# Designing a nanobody against V-type ATP synthase subunit F

The target is V-type ATP synthase subunit F from Candidatus Heimdallarchaeota archaeon LC_3.

Target sequence: MRITAVADEQTCTWLKMSGIGQVHPINDPSEAGDILKQLAKDIDLAIVLITPEVAKANSRIVQANLAKKDVFPIMLELPIGETSSGLQDLISSALGIEFEL

Starting nanobody, numbered sequentially along the chain: EVQLVESGGGLVQAGGSLRLSCAASGSTSGALLKRWYRQAPGKQRELVASIRSTGSTYYVDSVKGRFTISRDNAENTLYLQMNSLKPEDTAVYYCWDFRLLLGRKEYWGQGTQVTVSS

Folding the sequences together gives this model.
């Protein structure tokens, strides 16, 4: 079960340290559209973690992902003030199972 | 085995409101995605709204601002609040969810009729 992220470089660094194996750092949230569209088609991904800024700048792509027939990947927004312990709970809640990083 | 049971459908005048409910039973595992679909006579079943376990929502354009999807994870219940109903909303409404633990399986309710008169 693969988890990836699209976020600023600092957030991507913390996610890698927390056990997220693949990250896609971006400098400008408005430039995430192409990678988000590409990741949305990857049926082997379970979750794409995104920052609030990325989600806000790409709301049409996020909404289209919710509407599509395929359940995966889930575009999952990180809450403001996320901690490392909160990441595991966030992922587990999104998947409906207990998940360990 | 998960069973989904819809309720709250009925006959209502245009401009009126209905609240649909969908109770899930038979499993304690959570659904990662829940949806309402509808099928009008002679038409294909279409997505109306979606909600993830995280609370993220989607609505088809024709219902935005009028319909609200919500879920109560503690009660294993999905809701659709339908306001400002129009005759074109007349359809059988289906509850749907997807669960990972039970082998990536989707579940459907039997449907509840909503009829909006002019």

All structures and binding outcomes here are computed predictions, untested by experiment.

## 1. T57S and L100M

What follows from T57S in the binder's CDR2 and L100M in CDR3?

Prediction: The modelled interface improves greatly, and this variant becomes the working design. T57 only grazed the target, whereas S57 forms a backbone hydrogen bond to target Q63. M100 keeps leucine's hydrophobic contacts with target F72 and I97 but leaves M1. Binder R35 and S50 gain hydrogen bonds to the target's L66 backbone. The added bonds may explain the gain, but neither substitution can take sole credit.

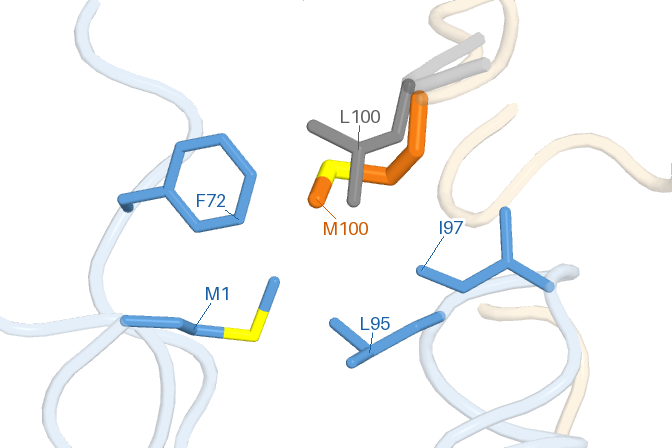
L100M near target M1, F72, L95 and I97, with the old side chain gray, the new one orange and target residues blue. The close-ups each come from a single predicted structure, whose polar contacts are dashed; the discussion ignores those that don't recur across predictions.

## 2. L32D

How does aspartate fare at position 32 in CDR1?

Prediction: Predicted binding is much weaker, with no reliable pose. L32 rested against target V71, F72, I74 and L95, and burying a charge in that hydrophobic patch is probably costly.

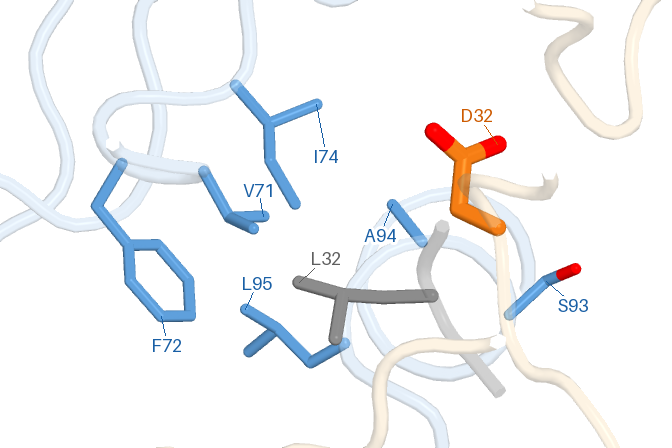
L32D with target V71, F72, I74 and L95.

## 3. S29Y and L101I

What about S29Y in CDR1 with L101I in CDR3?

Prediction: Predicted affinity decreases sharply, and the binder's placement becomes uncertain. S29 only brushed target G96, and L101 target I97. Such faint contacts do not explain the loss.

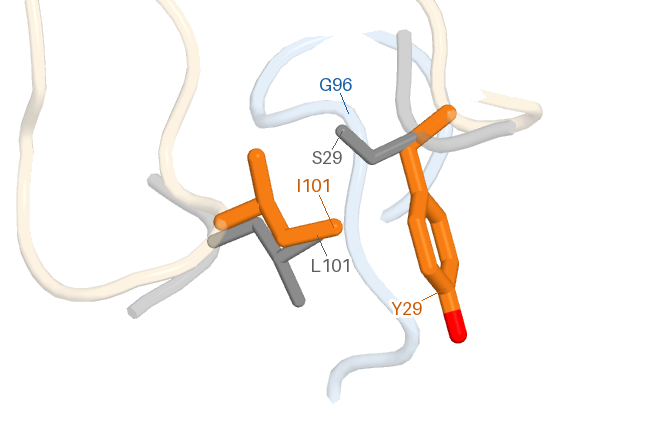
S29Y and L101I with target G96.

## 4. S56I and Y58E

How does CDR2 respond to S56I and Y58E?

Prediction: The pair is predicted to be highly damaging, leaving no dependable pose. S56 hardly reached target L66, but Y58 lay against Q63, L66 and A67. Glutamate may suit this largely nonpolar helical surface poorly, though isoleucine could also contribute.

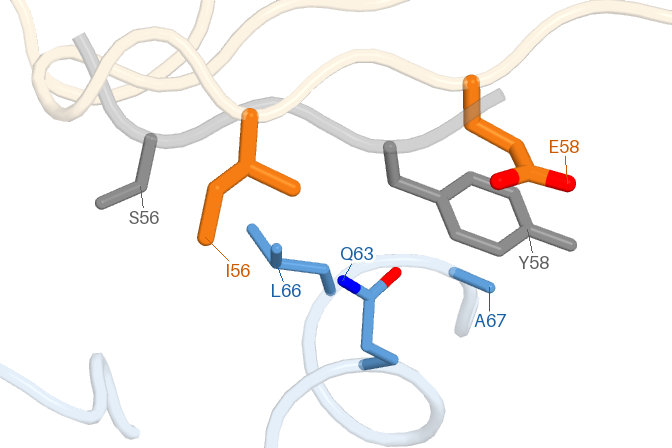
S56I and Y58E with target Q63, L66 and A67.

## 5. R35A, S53R and Y58F

What happens with R35A in CDR1 plus S53R and Y58F in CDR2?

Prediction: The modelled interface deteriorates severely, and no clear pose emerges. R35 hydrogen-bonded to the target backbone at L66 and K68, which alanine's side chain cannot do. Arginine may crowd the spot where S53 bonded to target S93, while F58 lacks tyrosine's hydroxyl. These effects cannot be separated.

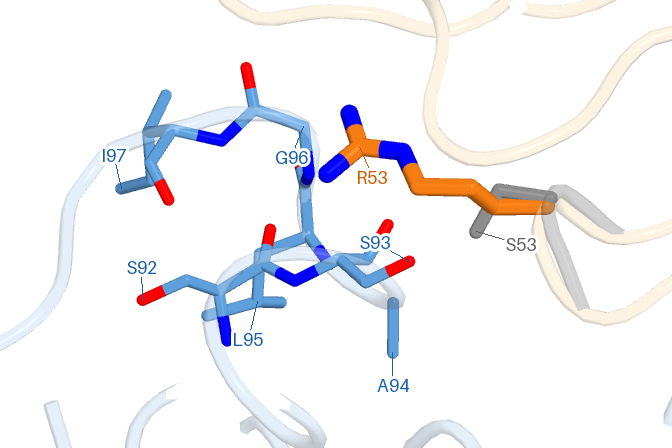
S53R laid onto the working design's pose, near target S93, A94 and L95.

## 6. S56V and Y58M

What do S56V and Y58M do in CDR2?

Prediction: Together they are predicted to be neutral, so the working design stays. V56, like serine, just skims target L66. M58 keeps L66 and A67 but loses Q63, and binder M100 picks up target M1. A flexible hydrophobic chain can apparently stand in for the ring here.

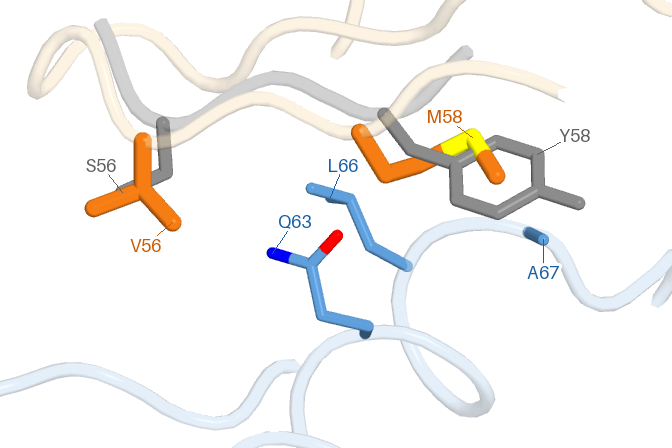
S56V and Y58M with target Q63, L66 and A67.

## 7. L32K and R52F

What comes of pairing L32K in CDR1 with R52F in CDR2?

Prediction: Predicted binding is far weaker, and the pose is unresolved. Lysine brings a charge to L32's hydrophobic patch, echoing variant 2. A rigid ring might also fit badly where R52 lay against target L66 and I74.

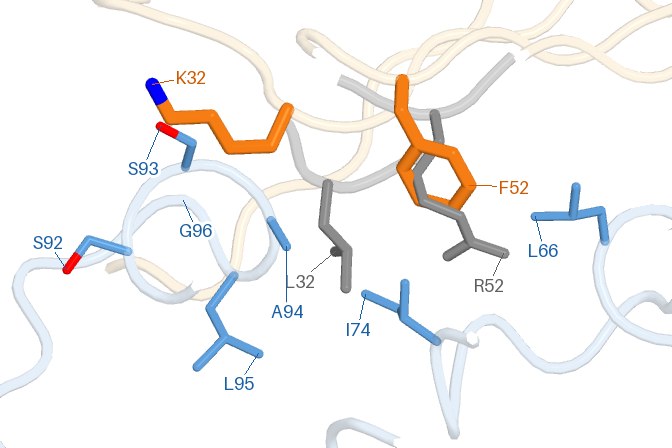
L32K and R52F with target L66, I74 and L95.

## 8. R104L

How does leucine do at position 104 in CDR3?

Prediction: It is predicted to be strongly deleterious, without a trustworthy pose. R104 leaned on target F72. Arginine's reach or its attraction to aromatic rings may matter, since hydrophobicity alone does not replace it.

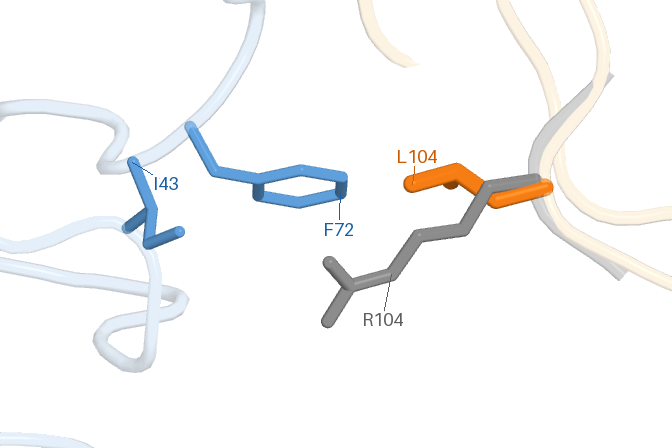
R104L laid onto the working design's pose, with target I43 and F72.

## 9. L101A

What does shortening CDR3's L101 to alanine do?

Prediction: Predicted affinity increases, and L101A joins the working design. Leucine and alanine both make only glancing contact with target I97, so the contacts leave the gain unexplained. Less bulk may help the loop settle.

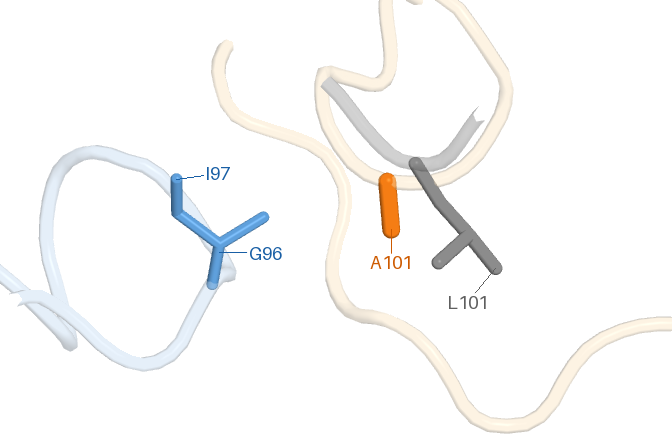
L101A with target G96 and I97.

## 10. L32G, S53T and Y58F

How does L32G in CDR1 combine with S53T and Y58F in CDR2?

Prediction: The modelled interface deteriorates greatly. G32 gives up target F72, I74 and L95 and merely grazes S93 and A94. T53 still hydrogen-bonds to target S93, and F58 keeps tyrosine's partners, making the lost leucine the likeliest cause.

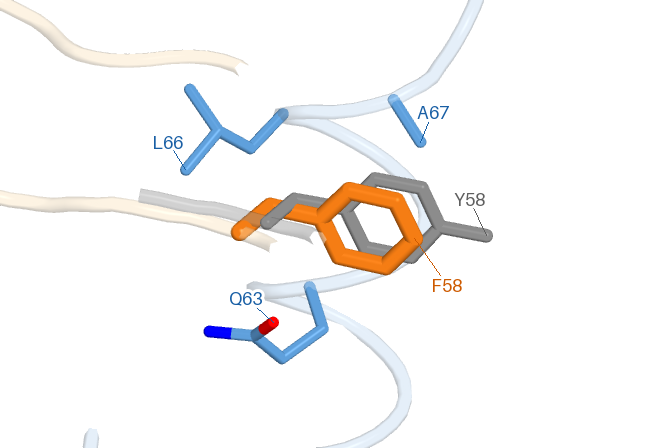
Y58F with target Q63, L66 and A67.

## 11. R35V, S50N and R52N

What about R35V in CDR1 with S50N and R52N in CDR2?

Prediction: The trio is predicted to be very damaging, and the binder cannot be placed reliably. R35 and S50 both hydrogen-bonded to the target's L66 backbone, while R52 covered L66 and I74. Disturbing all three plausibly undoes the grip on this helix.

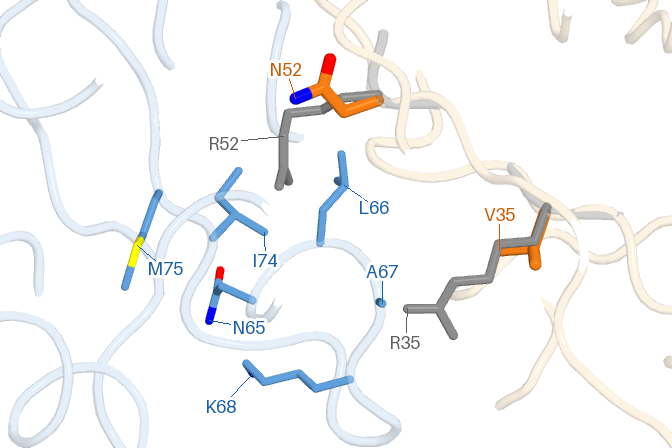
R35V and R52N laid onto the working design's pose, near target L66, K68 and I74.

## 12. F98L

What is the effect of F98L in CDR3?

Prediction: Predicted affinity decreases steeply, leaving the pose in doubt. F98 sat against the target's loop residues V71 and F72. Leucine is hydrophobic too, so the ring's size and flat shape probably matter.

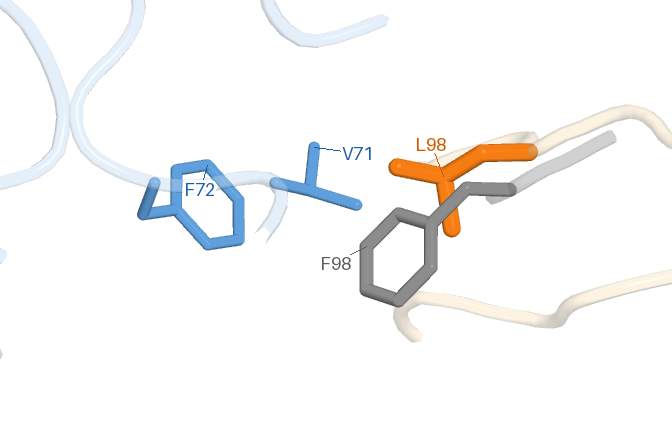
F98L with target V71 and F72.

## 13. S53I

How does isoleucine fare at position 53 in CDR2?

Prediction: Predicted binding is much weaker. I53 trades serine's hydrogen bond to the target's S93 backbone for contact with L90, and the pose shifts. Despite some new contacts, binder L32, R52 and F98 lose target F72, I74 and V71 respectively. The added bulk seems to displace the binder.

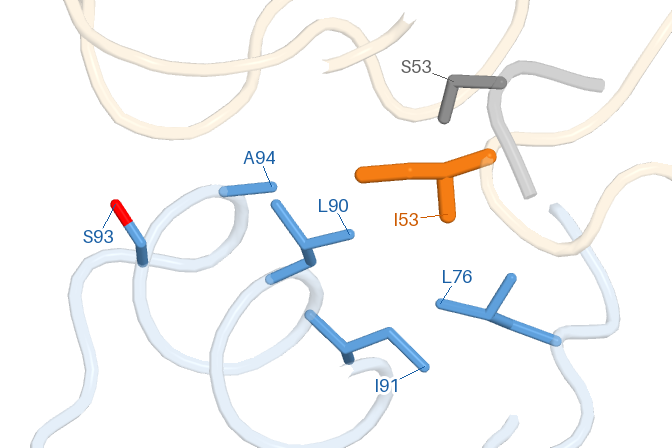
S53I with target L90, S93 and A94.

## 14. L32I and L33Y

What happens when CDR1 takes both L32I and L33Y?

Prediction: The modelled interface deteriorates markedly. I32 adds target V71 to leucine's partners, and Y33 presses on L66 and V71 where leucine scarcely reached L66. However, binder S57 and Y58 both lose target Q63, suggesting that the ring is accommodated at CDR2's expense.

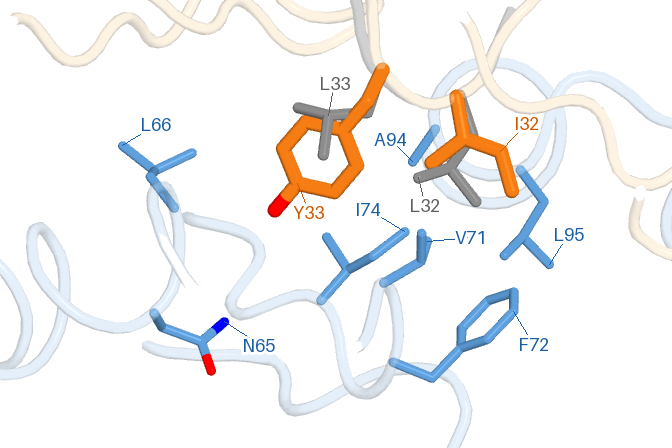
L32I and L33Y with target L66, V71, F72, I74 and L95.

## 15. L32I

What does L32I do by itself?

Prediction: Predicted affinity decreases, though less steeply. I32 exchanges target I74 for V71. Binder R52 gains a hydrogen bond to the V71 backbone, but S53 loses its bond to target S93, and R104 leaves F72. Even a change in branching seems to disturb the fit.

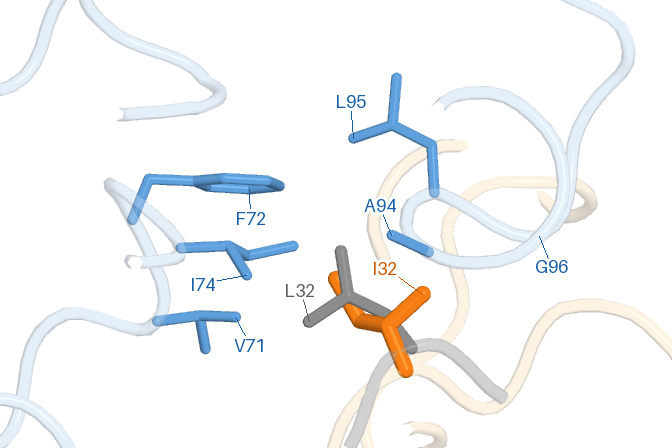
L32I with target V71, F72, I74 and L95.

## 16. S29R, S56D and F98P

How do S29R, S56D and F98P, one in each CDR, act together?

Prediction: They are predicted to be severely deleterious, with no credible pose. Both serines were marginal contacts. Proline removes the ring from target V71 and F72 and constrains the backbone, a plausible cause given variant 12, although the new charges may contribute.

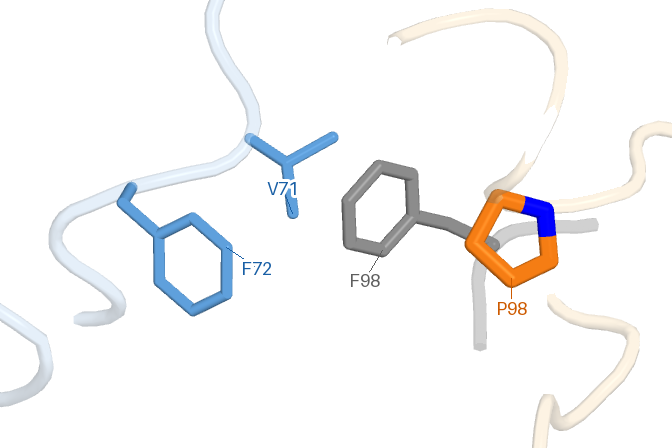
F98P laid onto the working design's pose, with target V71 and F72.

## 17. L33Y and S53I

What results from L33Y in CDR1 with S53I in CDR2?

Prediction: Predicted binding is far weaker. Y33 spans target L66, V71 and I74, while I53 touches A94 and lacks the bond to S93. Binder S57 and Y58 again lose target Q63, as in variant 14, which shares Y33.

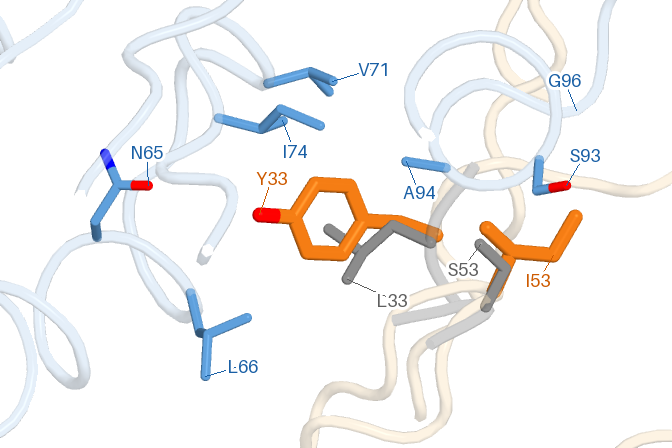
L33Y and S53I with target L66, V71, I74 and A94.

## 18. L32I, L33Y and R52L

What happens when L32I and L33Y in CDR1 are joined by R52L in CDR2?

Prediction: The modelled interface improves, and all three substitutions are kept. I32 contacts target F72 and L95, Y33 covers L66, V71 and I74, and L52 keeps arginine's contacts with L66 and I74. Binder S53 loses its bond to S93 but settles against A94, S56 closes on L66, and the Q63 contacts survive.

Only R52L separates this from variant 14, so it makes the difference in this background. A shorter, uncharged side chain may leave room for Y33 on the same hydrophobic surface.

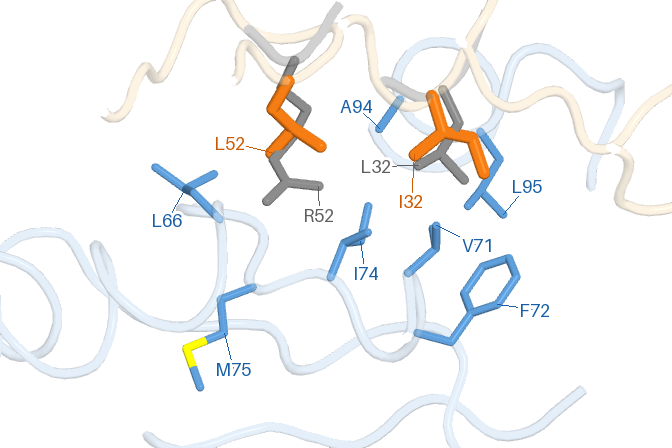
L32I and R52L with target L66, F72, I74 and L95.

## What this target wants from a binder

The best design overall is variant 18, carrying L32I, L33Y, R52L, T57S, L100M and L101A. Its predicted binding is far stronger than the starting nanobody's.

Final sequence: EVQLVESGGGLVQAGGSLRLSCAASGSTSGAIYKRWYRQAPGKQRELVASILSTGSSYYVDSVKGRFTISRDNAENTLYLQMNSLKPEDTAVYYCWDFRMALGRKEYWGQGTQVTVSS

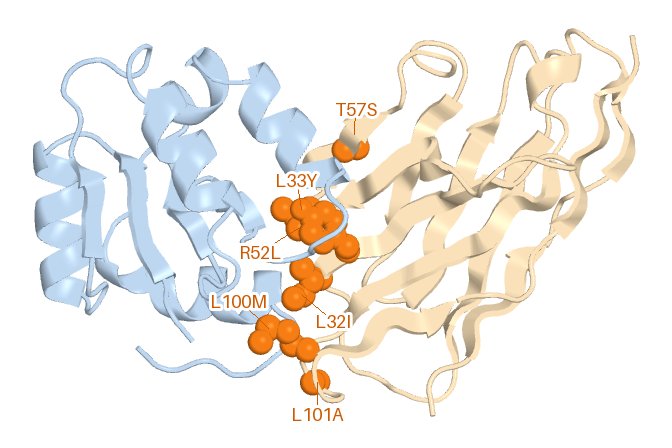
The final complex, with the target pale blue, the binder pale orange and side chains that differ from the start as orange spheres.

The predictions favor hydrophobic cover over target L66, V71, F72, I74 and L95. On the binder, that means an aliphatic residue at 32, phenylalanine at 98 and methionine at 100, alongside W96. I32 and Y33 are favored only in combination with L52. Position 58 takes tyrosine against target L66 and A67, with methionine apparently tolerated.

They also favor keeping the hydrogen bonds from binder R35 and S50 to the target backbone around L66, and from S57 to Q63. Arginine is preferred at 104 beside target F72, and small residues at 53 and 101.

The models argue against charge or glycine at 32, bulk at 53, losing the ring at 98, and gaining local contacts at the cost of those with target Q63.